# Mutating a minibinder against a Bacillaceae DUF2529 domain-containing protein

Target, a DUF2529 domain-containing protein from Bacillaceae: MFKIFSTQLNGYFTRISQNEEANIEDSARLLAQAMIGDGTIYLHGTKEMEGVVCEALYGAEPLKNAKRLFEGEAKANVTSADRVLLISRSSTDEEIISLAKNFQEEGNFIVGISALQEGEQSLEQFTDVHIDTKLLKALIPDDDGSRYGFPSLMIALFAYHNLKFTIDEIMNEYE

Starting binder: SPFTELLIELTELGALLFKDAEDARAYQERMLERYARRNSGRSEEDRAQIREAEPAARERLEELIREREAQ

All structures and binding outcomes here were predicted by computer, not measured.

1. The binder mutation L10Y left computed binding about level with the starting design, which remained the reference. L10, in the first helix, had packed against target F109. Tyrosine also reached target L30 and Q33, and binder Y27 gained hydrogen bonds to the target backbone, but these extra contacts brought no net benefit.

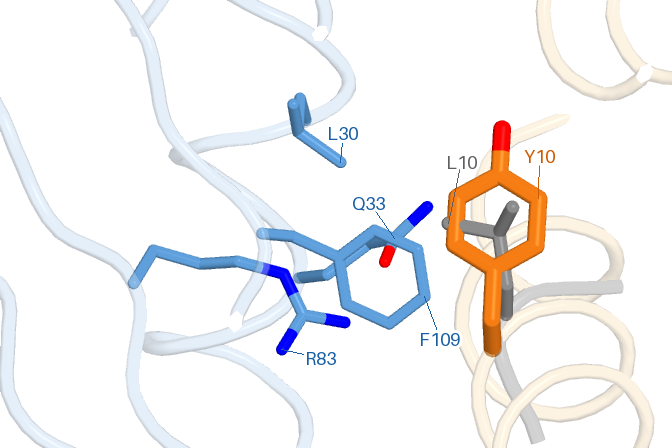
L10Y beside target L30, Q33, R83 and F109, with the old side chain gray, the new one orange and target residues blue. The close-ups each come from a single predicted structure, whose polar contacts are dashed; the discussion ignores those that don't recur across predictions.

2. With K19R+R42H, computed binding went down sharply. Both positions lay in binder loops. K19 had touched target E173, whereas arginine found no steady partner, and H42 traded a hydrogen bond to the backbone of target Q104 for packing against F126. Either mutation could have caused the drop.

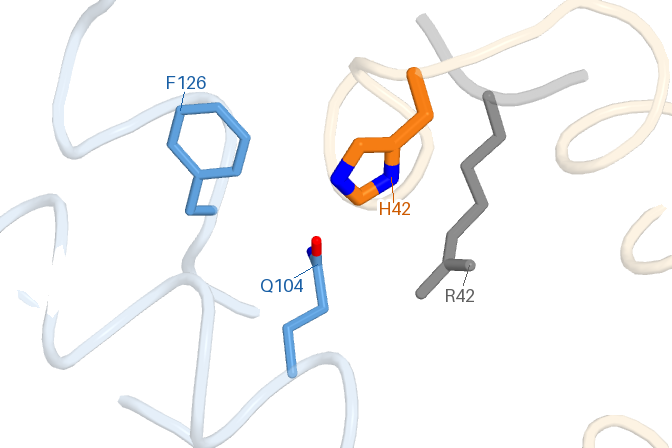
R42H near target Q104 and F126, with the old binder laid onto the new pose.

3. The L10A candidate was predicted to bind more tightly and became the reference. Alanine touched target F109 just as leucine had, so the contacts did not explain the gain. Since tyrosine had also been tolerated, the position seemed to have room for bulk without needing it.

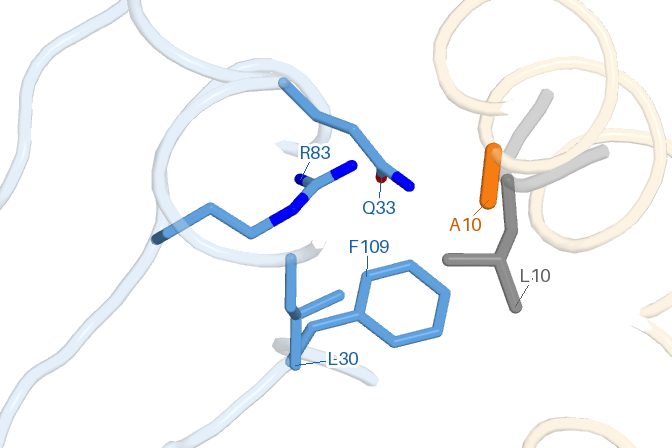
L10A beside target L30, Q33, R83 and F109.

4. L6Q+R42L sent computed binding up, and both mutations were carried forward. In the first helix, Q6 kept leucine's contacts with target S80 and G107, added F109, and used its amide to hydrogen-bond to the backbone of E106. L42 gave up arginine's hydrogen bonds to the backbone of target Q104 and E105 and rested against Q104. Neither mutation was tested alone, so the credit could not be divided.

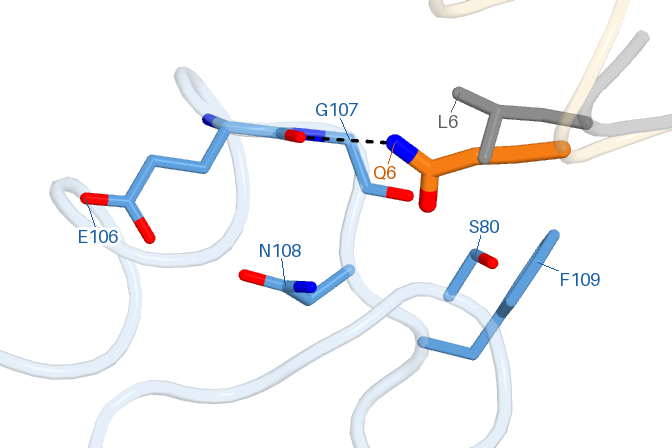
L6Q with target S80, E106, G107, N108 and F109.

5. Computed binding went down with L16K. Lysine preserved this first-helix position's contact with target I36 and added Y174, but neighboring binder residues L17 and F18 lost contacts with target R29, and L17 also left Q33. A charge beside hydrophobic I36 may have unsettled this end of the helix.

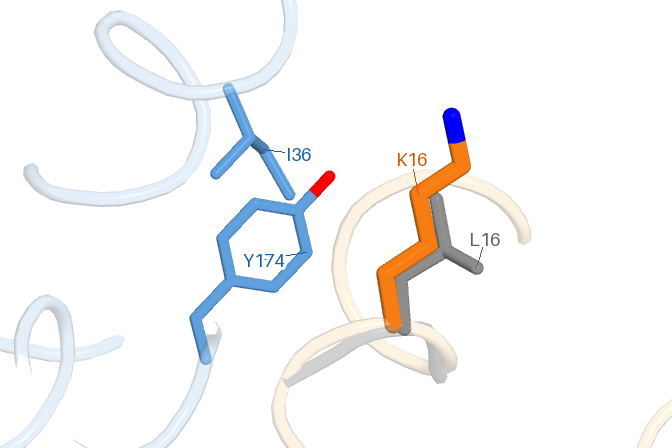
L16K next to target I36 and Y174.

6. The next candidate, L13E, was predicted to bind far more weakly than the reference. From the first helix, leucine had covered target Q33, I36 and G37. Glutamate kept the first two and formed a salt bridge with target R83. That pairing probably could not repay the cost of stripping water from a carboxylate at a largely nonpolar site.

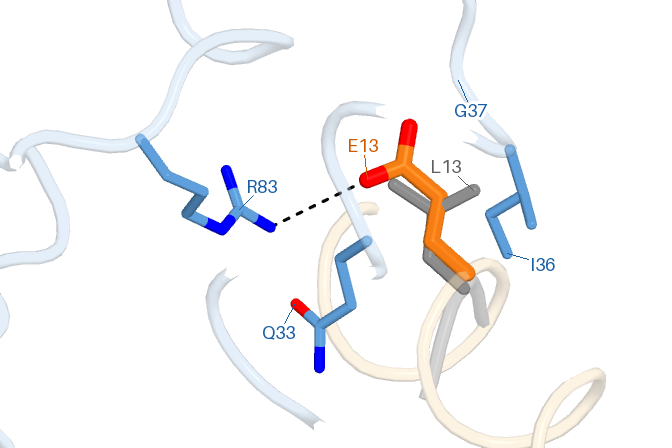
L13E among target Q33, I36, G37 and R83.

7. R37D, in the second helix, brought computed binding down steeply. Arginine had only grazed target E124, Q125, T127 and D128, and aspartate made no lasting contact. Next door, binder R38 lost its hydrogen bond to the backbone of target N108. Because charges act at a distance, repulsion from the acidic E124 and D128 was a plausible cause.

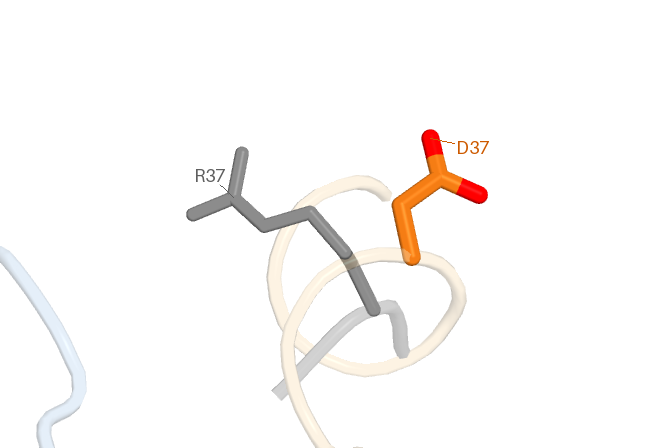
R37D with the old binder laid onto the new pose and no target residue close enough to draw.

8. For L17K, predicted binding was much weaker. Leucine, at the end of the first helix, had nestled among target A32, Q33, I36, I170 and Y174, with a backbone hydrogen bond to R29. Lysine contacted target E169 and E173 instead, suggesting that the mostly hydrophobic pocket could not accommodate its charge.

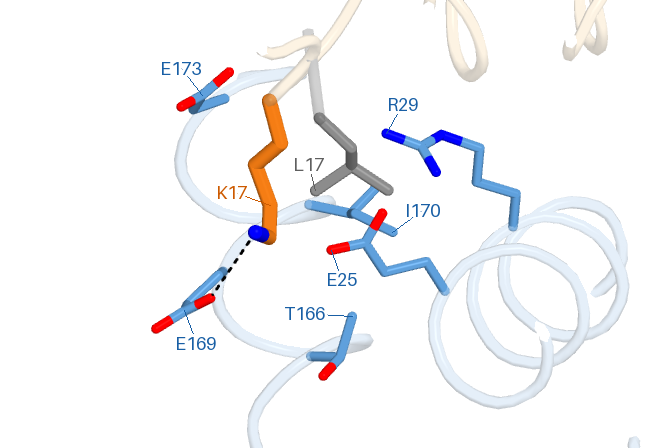
L17K near target R29, E169, I170 and E173, with the old binder laid onto the new pose.

9. Q6N+E9F made little difference to computed binding, and the reference stood. The shorter N6 hydrogen-bonded to the target backbone at G107 instead of E106. One helical turn along, F9 lost glutamate's hydrogen bond to target S80 but packed against S80 and A81. The mutations may each have been neutral, or their effects may have cancelled.

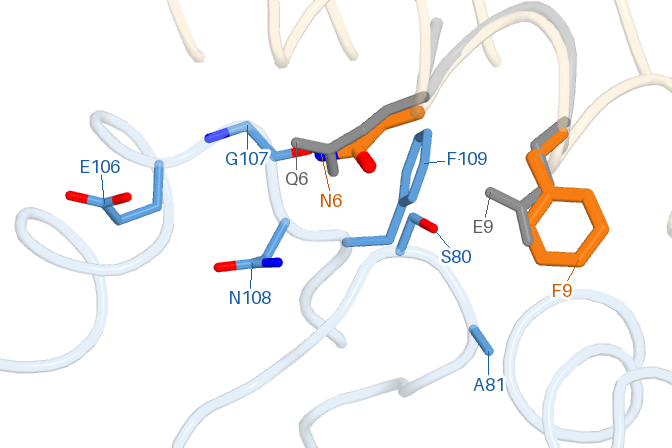
Q6N+E9F with target S80, A81, E106, G107 and F109.

10. With F18L, in the loop after the first helix, the binder was predicted to bind far more weakly. Both side chains touched target R29, and little shifted elsewhere, so the contacts hardly explained so large a drop. A flat aromatic ring can stack against arginine's charged group, an interaction that leucine presumably could not replace.

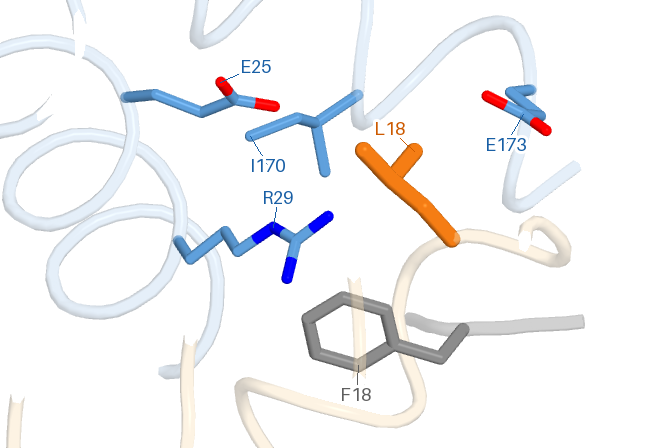
F18L beside target E25, R29, I170 and E173.

11. A10L+R34Q took computed binding a long way down. R34, in the second helix, had made a salt bridge with target D26 and a hydrogen bond to N23. Neutral glutamine lost both and bonded to the backbone of target T127. Losing the charge pair probably hurt, but A10L, though still touching target F109, reversed an earlier favorable mutation and may have contributed.

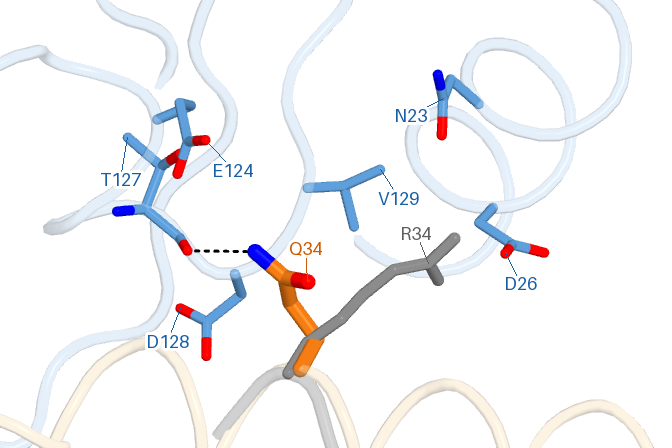
R34Q among target N23, D26, T127, D128 and V129.

12. The R38S candidate was predicted to bind much more weakly, and its placement on the target was too uncertain to read new contacts from. In the reference, R38 reached from the second helix to form a salt bridge with target D128, hydrogen-bond to the backbone of N108, and pack against Q104, F126 and T127. A short, uncharged serine was unlikely to sustain that network.

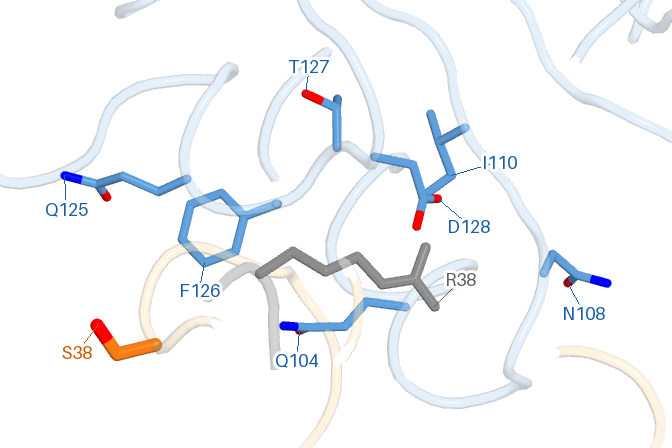
R38S near target Q104, N108, F126, T127 and D128, with the variant laid onto the earlier design's pose.

13. Under Q6N+N39L, computed binding went down. N6 again bonded to the backbone of target G107, this time losing S80. In the second helix, N39 had just brushed target Q104, while leucine had no stable contact. The level outcome of candidate 9 hinted that N39L was responsible, although E9F could have masked a cost of Q6N there.

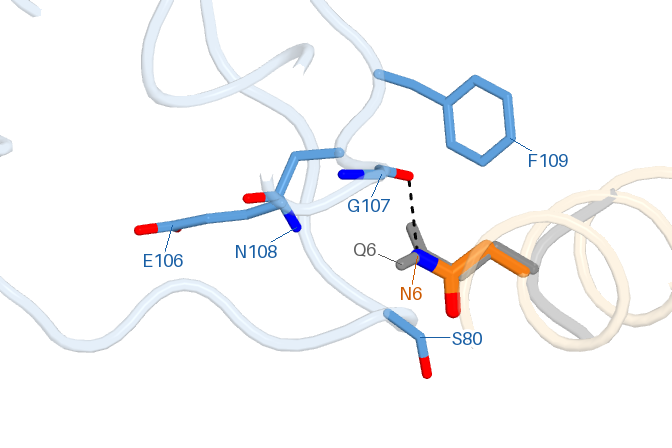
Q6N with target S80, E106, G107, N108 and F109.

14. L17M produced a large fall in computed binding. Methionine stayed among target A32, Q33, I36 and I170, but lost the contact with Y174 and the backbone hydrogen bond to R29. Together with L17K, this suggested that the pocket favored leucine's branched shape as well as its hydrophobicity.

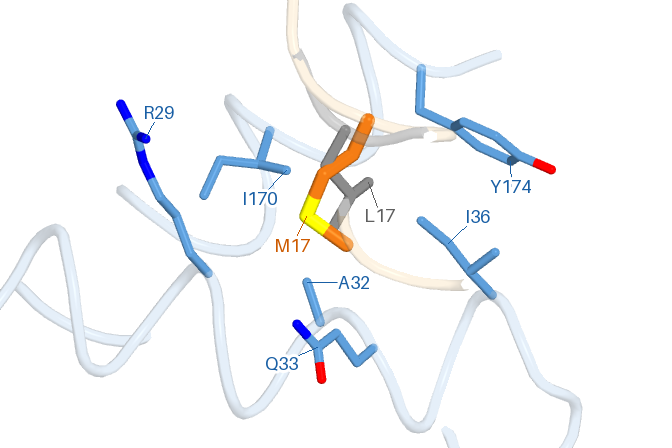
L17M among target R29, A32, Q33, I36, I170 and Y174.

15. The binder carrying L7T was predicted to bind far more weakly. Leucine had leaned from the first helix onto target F109, which threonine scarcely reached, and binder R38 lost hydrogen bonds to target Q104 and N108. Reduced nonpolar contact and threonine's poorer fit in helices may both have mattered.

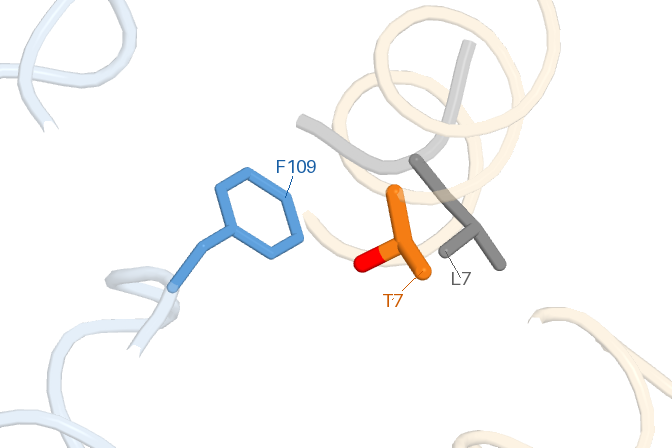
L7T next to target F109.

16. With N39H, computed binding went up, and this candidate became the reference. Where asparagine had only skimmed target Q104, histidine packed against it and hydrogen-bonded to its backbone. Binder F3, E9 and Y27 also gained contacts, while R34 lost some. A ring offering both surface and a polar group may have suited this site better than the smaller asparagine or the nonpolar leucine.

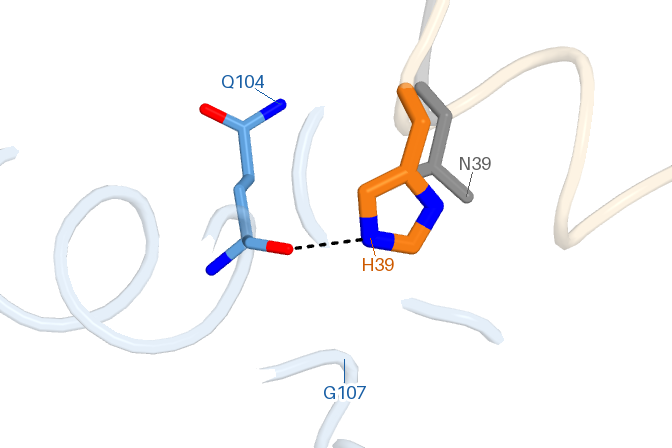
N39H beside target Q104 and G107.

The best design was candidate 16, which carried L6Q+L10A+N39H+R42L. It had a confidently modelled interface and was predicted to bind far more tightly than the start.

Final binder: SPFTEQLIEATELGALLFKDAEDARAYQERMLERYARRHSGLSEEDRAQIREAEPAARERLEELIREREAQ

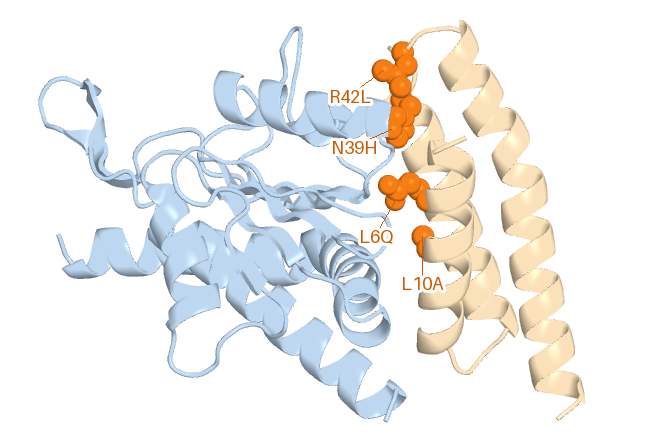
The final complex, with the target pale blue, the binder pale orange and the side chains that differ from the start as orange spheres.

Against this target, the predictions favored a hydrophobic face along the binder's first helix: L7 against target F109, L13 and L16 against target I36, and L17 in the pocket lined by target A32, I36, I170 and Y174. Just beyond that helix, they preferred aromatic F18 beside target R29. Alanine was the best residue tried at binder position 10.

Along the second helix, they favored positive charge, with R38 paired to target D128, R37 near the same acidic patch and, less certainly, R34 paired to target D26. Histidine at binder position 39 suited target Q104 and its backbone. Binder Q6, which also bonded to the target backbone, and L42 were supported only as a pair.

The predictions argued against placing charges at binder positions 13, 16 or 17, shortening L7, replacing the arginines at 37 and 38, and making even the conservative swaps L17M and F18L. A new contact, including a salt bridge, was not enough by itself to raise computed binding.